An arginine projected from a helix of the target, the SMC-Scp complex subunit ScpB from Gammaproteobacteria, and the second helix of a 73-residue minibinder met it with acidic and greasy side chains. The binder's third helix lay along a largely hydrophobic surface nearby. All structures and binding effects here were computed, with outcomes judged from a prediction model's scoring of the interface rather than from experiment.

Target sequence: MIIELAPVLEAILLAADKPLSVERLGELFDEHDGVDKKRIRNTLRQLQESHQGRGFQLVEVASGFRFQVHQDYALWVARLWQEKPQRYSRALLETLSIIAYQQPITRGEIEAIRGVGVSSPIIQTMLERSWIRSVGHKEVPGRPELFATTKEFLDHFSLKQLSDLPALDELESWDETTMAPAKLKQPQQQEIEVVTEPIH

Starting binder: MSEEAKDELDDLFIELKELADDPNATDEDLDKVLDKIIDIFYENFYNSPNFYIYLGAIIFLYLILKKKKKKKQ

Co-folded model of the target and the binder:
């Protein structure tokens, strides 16, 4: 008999303590279950849609799918634990953002963008958290090490892929668009959209 | 809540850009505005997965604006 896949996937994802890929989810079923990767992907999409209006949501990150608290309710959840978001030092945030946008990049190139040196403890912290890794050496005298972000970076910051970072053009118009992603093509000839009211 | 924080953040972004173009503004002036922006983020955007992404983007914008200011001086 064909199993009802949605509640099964929901239970698995609720019990998991890390994101699960479609491939890994598929490994949990055998041939008698009648479950293939296409059915898993369709069911995950259905789960995402059916969790609208709930206190938690299904999201896709680089390593797969996970449930997480819906951002609209994070304020109340934070009260339960009496915790605030991890407040990283400004030097760490600067260094990490430079790596994210300019990777692959050397330490010297990071320092040139910052205008000041980069401390070894900051680099070590990001390496220990697996947010960055060495991806080789630049072929110039001294052969300095090149850094890039990792899957763990993407998972931690809830990204599916690196191109989901705001683009440079979005950065320039950032303060006008109020945090909304500006990756979609310009609404364009859609001054007509200004007609969200019928009048234009 | 997010509407009031959004409005204050928009004002601070405008101020940051104005200071980056002001030849009399110092690096300390830009740093103070960025610190206010960072505080608004931590006060208003709890546990959001997008929180650090937007904060990182803003910090990168600050670095680019600051670098542009030094080149024009």
């Amino acid at each position: 008999m064909i199993i009802e896949l949605a509640p099964v996937l929901e239970a698995i994802l609720l019990a998991a303590d890390k994101p699960l890929s479609v491939e890994r989810l598929g490994e949990l079923f055998d041939e008698h279950d009648g479950v293939d990767k296409k059915r898993i992907r369709n069911t995950l999409r259905q789960l995402q849609e059916s969790h609208q209006g709930r206190g938690f949501q299904l999201v896709e990150v680089a390593s797969g799918f996970r449930f997480q608290v819906h951002q609209d309710y994070a304020l109340w959840v934070a009260r339960l634990w009496q915790e605030k978001p991890q407040r990283y030092s400004r030097a760490l945030l600067e260094t990490l953002s430079i790596i994210a946008y300019q990777q692959p990049i050397t330490r010297g190139e990071i320092e040139a963008i910052r205008g000041v040196g980069v401390s070894s403890p900051i680099i070590q912290t990001m390496l220990e958290r697996s947010w960055i890794r060495s991806v080789g050496h630049k072929e110039v005298p001294g052969r300095p090490e090149l850094f890039a972000t990792t899957k763990e970076f993407l998972d931690h910051f809830s990204l599916k892929q690196l191109s989901d970072l705001p683009a440079l053009d979005e950065l320039e118009s950032w303060d006008e668009t109020t945090m909304a992603p500006a990756k979609l093509k310009q609404p364009q000839q859609q001054e007509i959209e200004v007609v969200t009211e019928p009048i234009h | 809540m997010s509407e009031e924080a959004k409005d204050e953040l928009d004002d601070l972004f405008i101020e940051l850009k104005e200071l980056a173009d002001d030849p009399n503004a110092t690096d300390e002036d830009l740093d103070k505005v960025l610190d206010k922006i960072i505080d608004i983020f931590y006060e208003n955007f709890y546990n959001s997965p997008n929180f650090y992404i937007y904060l990182g983007a803003i910090i990168f914008l600050y670095l680019i604006l600051k670098k542009k200011k030094k080149k024009k001086q």

Names such as R90, that arginine, refer to the target unless marked as the binder's. Edited positions are always the binder's.

Round 1 changed I to L at position 53, Y to A at 54 and A to M at 57, all in helix 3. The isoleucine had touched F157, L159, L165 and P166, the tyrosine M179, and the alanine P166. The design ranked worse than the start. The pose shifted, the leucine kept only F157 and L159, and the methionine reached P181. Extra bulk at 57 may have displaced the helix.

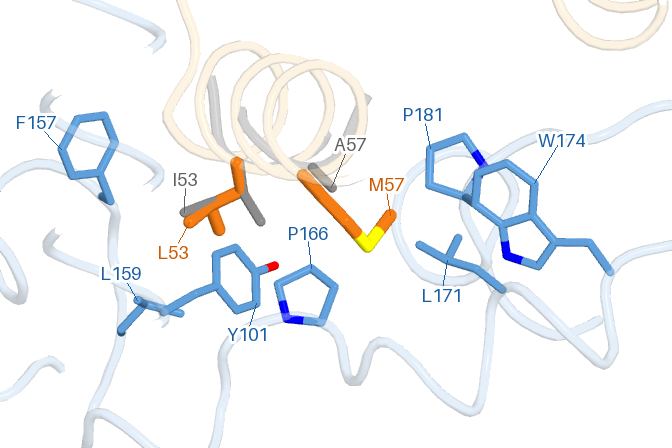
I to L at 53 and A to M at 57 near F157, L159 and P166, with old side chains gray, new ones orange and target residues blue. The close-ups each come from a single predicted structure, whose polar contacts are dashed; only those that persist from model to model count as bonds in the text.

Round 2 tried Y to F at position 52, L to D at 55 and F to Y at 60. Tyrosine 52 had hydrogen-bonded to the Q86 backbone and touched Y88 and F157, leucine 55 grazed L93, and phenylalanine 60 lay against S97, I98, Y101, Q102 and L168. The predicted effect was negative. Tyrosine 60 bonded to Q102, but the binder moved and its Y42 lost a hydrogen bond to the Y88 backbone. A charge beside greasy L93 was a plausible cost.

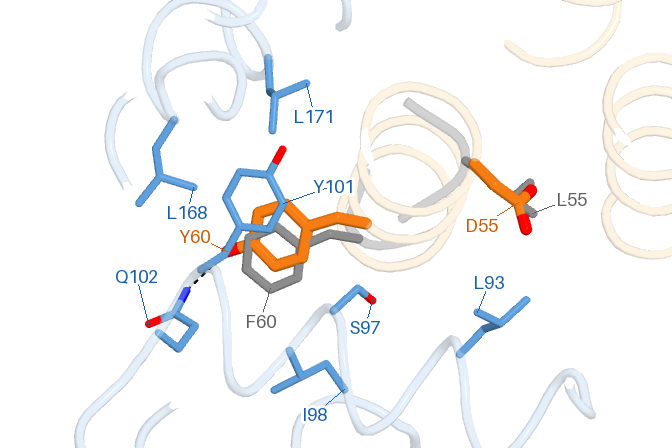
F to Y at 60 and L to D at 55, with L93, Y101 and Q102.

Round 3 made F to H at position 13, which had rested on W174, and Y to L at 42, which had lain along R87 and bonded to the Y88 backbone. The pair was predicted to be harmful. In a shifted pose, the histidine left W174 for the L171 backbone. The leucine kept R87 but had no hydroxyl to offer Y88, a likely loss.

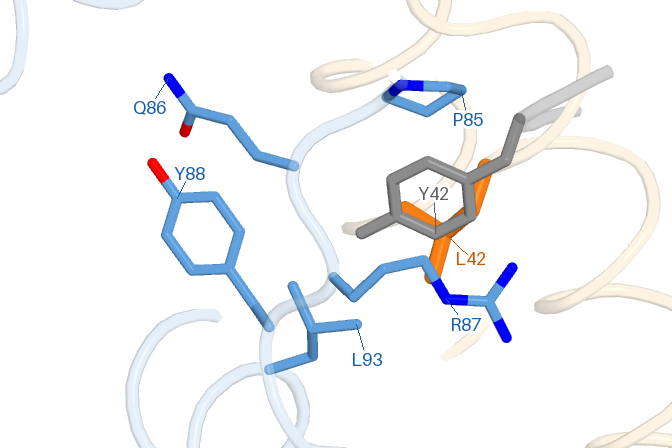
Y to L at 42, beside R87 and Y88.

In round 4, L to W at position 34 replaced a contact with R90, and Y to D at loop position 46 replaced contacts with L75 and A78. This design was predicted to bind far worse. Both new residues hardly reached the target, and binder Y62 let go of R90 as the pose moved. The tryptophan may have been too large there.

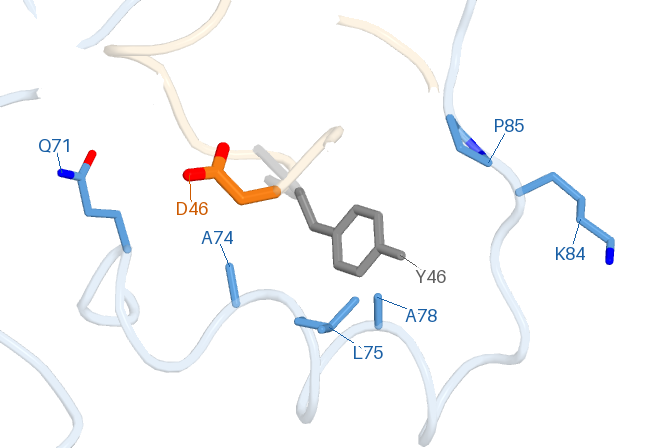
Y to D at 46, near Q71, A74 and L75.

Round 5 combined L to W at position 34, N to F at 47 and I to L at 53. The old residues had touched R90, P85 (faintly) and the F157 patch, respectively. The result was far inferior by the score. The phenylalanine found A74 and L75, but the pose shifted, leucine 53 lost F157, and binder Y62 again lost R90. That repetition cast suspicion on the tryptophan.

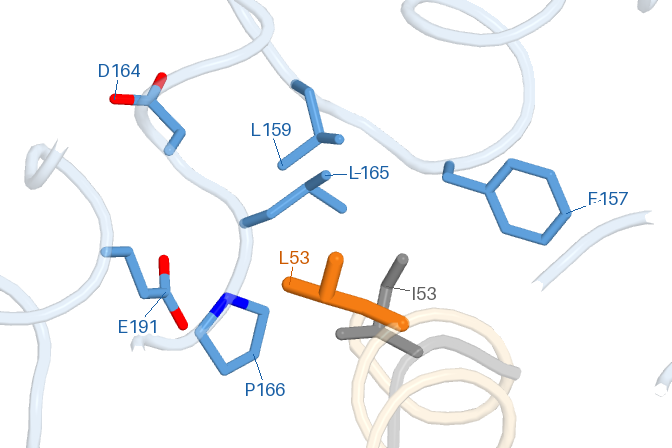
I to L at 53, with F157, L159, L165 and P166.

Round 6 brought N to E at position 50, which had only brushed Q71, and I to V at 53, on the F157 patch. It ranked better and became the running best. The glutamate hydrogen-bonded to Q68, while the valine kept F157, L159 and P166. The longer polar reach, the compact β-branched fit, or both could have helped.

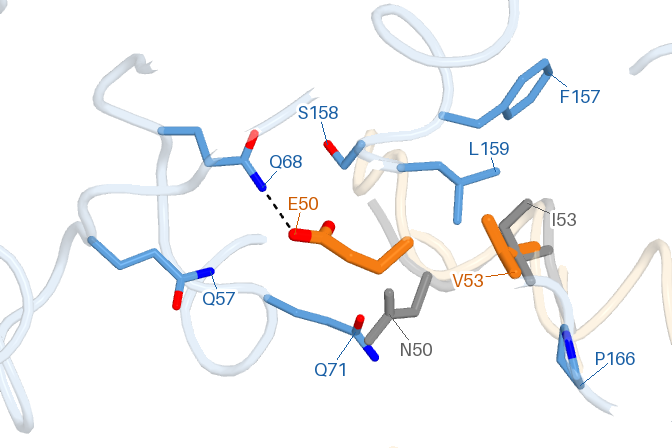
I to V at 53 and N to E at 50, with Q68, F157 and P166.

Round 7 tested K to R at position 6, previously without a stable contact, I to V at 59, on L93 and E94, and F to Y at 60, against Y101 and its neighbours. The set was predicted to be harmless, with no gain, and was not kept. The valine held its partners and the tyrosine bonded to Q102, perhaps offset by the arginine approaching the like-charged K185.

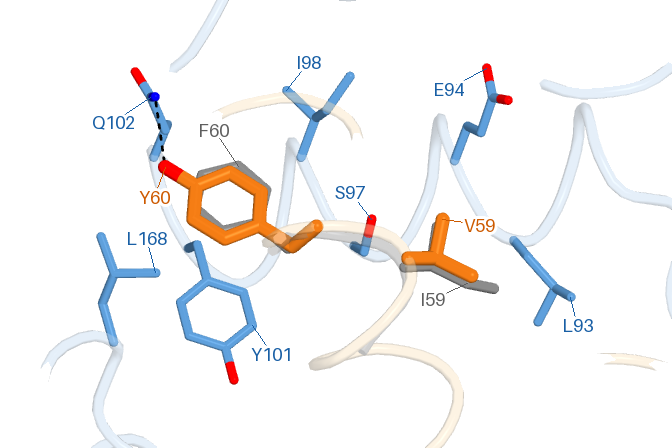
F to Y at 60 and I to V at 59, with L93, E94 and Q102.

Round 8 paired A to Y at position 57, against P166, with L to K at 63, against E94 and I98. The predicted effect was strongly negative. The tyrosine reached P181 and L184, and the lysine formed a salt bridge with E94 but gave up I98. The pose shifted and binder Y62 lost its R90 hydrogen bond, again suggesting little room at 57.

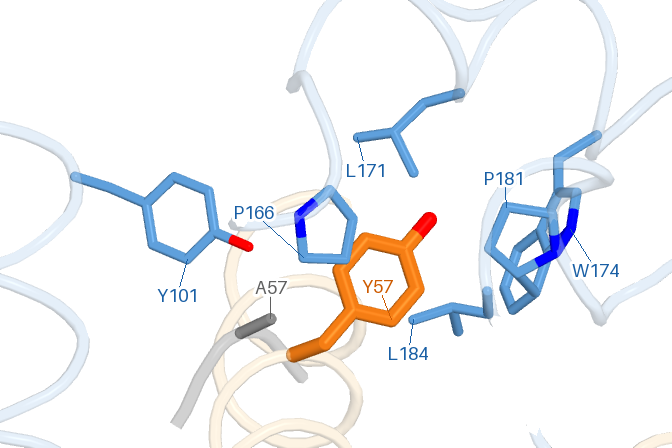
A to Y at 57, near P166, P181 and L184.

Round 9 made Y to G at position 46, Y to M at 52 and F to Y at 60. These had touched, in turn, A74, L75 and A78; Q86, Y88 and F157; and the surface around Y101. Predicted to bind better, this became the running best. Tyrosine 60 kept its packing and added the Q102 bond, while the methionine lay on Y88 and the glycine made little contact. Since tyrosine 60 had brought no net gain earlier, a freer loop or a more adaptable side chain at 52 may have contributed.

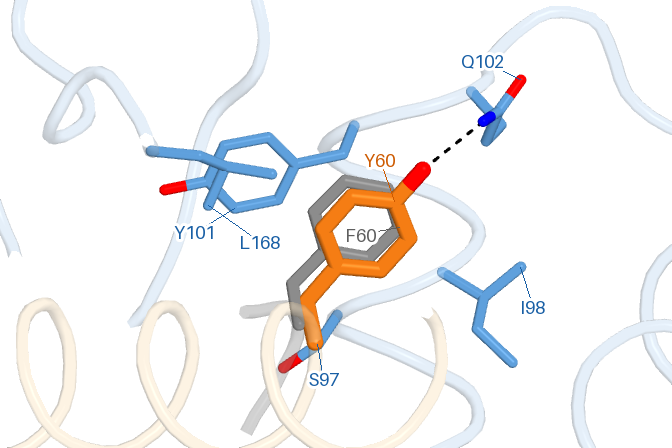
F to Y at 60, among S97, I98, Y101, Q102 and L168.

Round 10 changed Y to F at position 42, the partner of R87 and Y88, and V to L at 53, on F157, L159 and P166. It ranked worse. The leucine kept the same neighbours, and the phenylalanine added L93 but could not bond to Y88, pointing again to the hydroxyl's value.

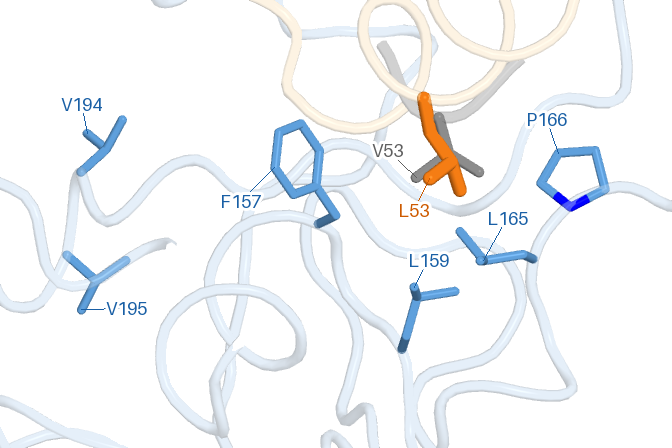
V to L at 53, beside F157, L159 and P166.

Round 11 tried M to S at position 1 and E to D at 43, which had only skimmed E176 and L75, respectively. The score was about level, so neither was kept. The serine had no lasting partner and the aspartate still skimmed L75, as expected of peripheral positions.

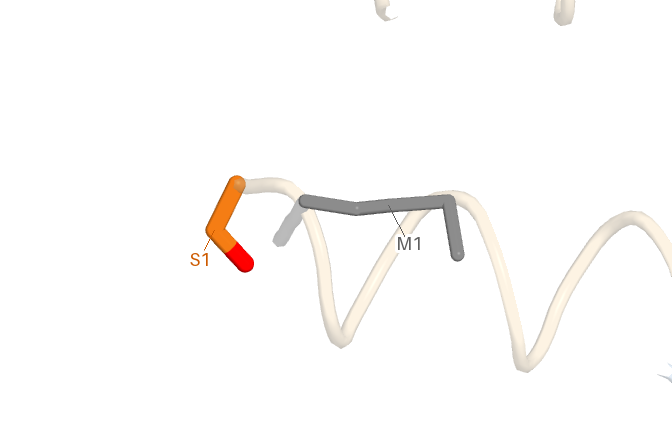
M to S at 1, with the old binder laid onto the new pose and no target residue close enough to draw.

Round 12 put D to K at position 10, loosely beside W174, with E to D at 43, loosely beside L75. The predicted effect was neutral and the running best stood. Both new residues stayed at the fringe, which probably explained why even a charge reversal mattered little.

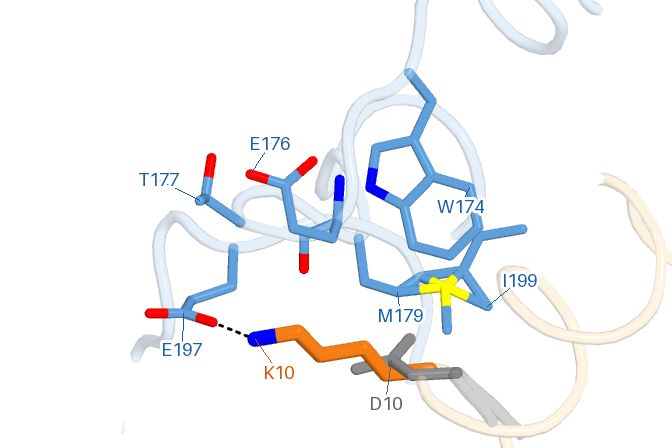
D to K at 10, near W174 and T177.

Round 13 introduced I to L at position 38, Y to E at 42 and P to L at 49. The originals had contacted R90, R87 with Y88, and F157, respectively. The design ranked far worse. Leucine 38 drew back from R90, and leucine 49 moved to H156. The glutamate formed a salt bridge with R87, but the Y88 bond and binder D39's own bridge to R87 disappeared, so the new pairing seemed a poor trade.

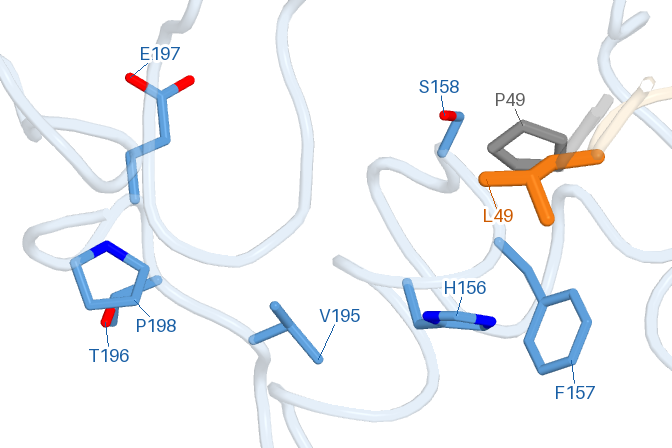
P to L at 49, near H156 and F157.

Round 14 changed F to A at position 51, which had leaned on Q71 and M179, and Y to R at 54, then on P166. The pair was predicted to be helpful and was carried forward. The backbone at 51 bonded to Q71, while the arginine lay along L171, W174 and M179 and bonded to the S173 backbone. Its long stem and polar tip probably suited this mixed surface, perhaps using space the phenylalanine had vacated.

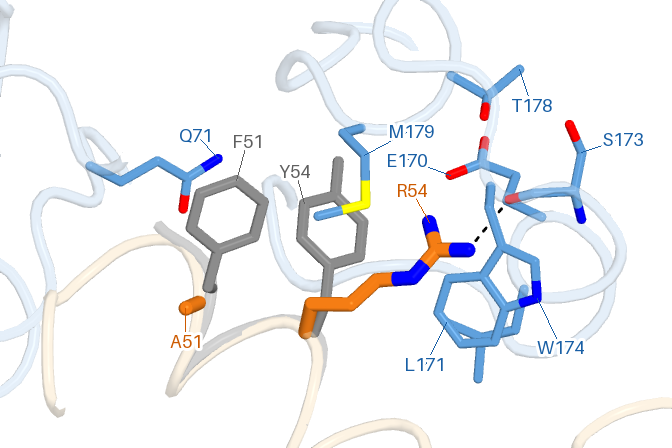
Y to R at 54 and F to A at 51, with Q71, S173, W174 and M179.

Round 15 tested D to K at position 10, by now hydrogen-bonded to W174, and K to R at 17, salt-bridged to E172. It ranked about the same and was not kept. The lysine lost W174, and the arginine traded the salt bridge for packing and a backbone bond to E172. The contacts did not explain why those losses cost so little.

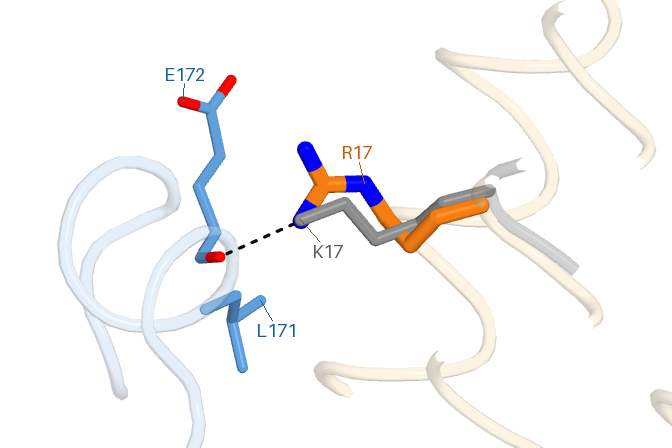
K to R at 17, beside L171 and E172.

The best design came from round 14 and carried the edits of rounds 6, 9 and 14. It ranked far better than the start, with a confidently predicted interface.

Final binder: MSEEAKDELDDLFIELKELADDPNATDEDLDKVLDKIIDIFYENFGNSPEAMVRLGAIIYLYLILKKKKKKKQ

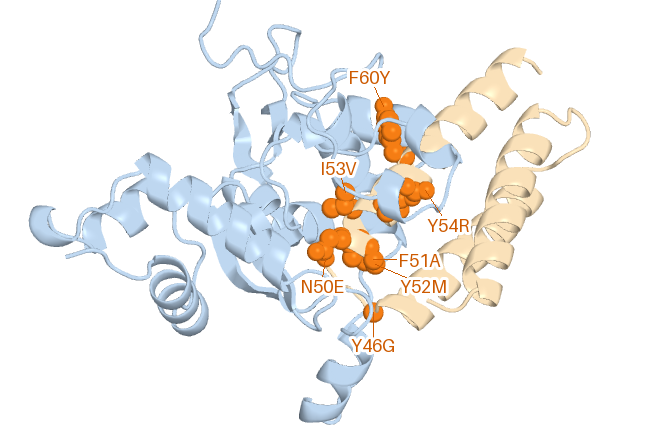
The whole final complex, with the target pale blue, the binder pale orange and side chains that differ from the start as orange spheres.

The predictions favored a binder that surrounded R90 with aspartates at 31 and 35, leucine at 34, isoleucine at 38 and tyrosine at 62. They also favored keeping tyrosine at 42 for R87 and the Y88 backbone. Along helix 3, the preferred set was valine at 53 on F157, alanine at 57 against P166, hydrophobic residues at 59 and 63, and tyrosine at 60 reaching Q102. Long polar residues suited the edges, with glutamate at 50 toward Q57 and Q68 and arginine at 54 across W174. Glycine at 46, alanine at 51 and methionine at 52 accompanied predicted gains.

Because edits always came in groups, these preferences remained inferences. The recurring features to avoid were tryptophan at 34, leucine at 53, bulk at 57 and loss of the hydroxyl at 42. New salt bridges at 42 and 63 did not rescue designs that gave up established packing or hydrogen bonds.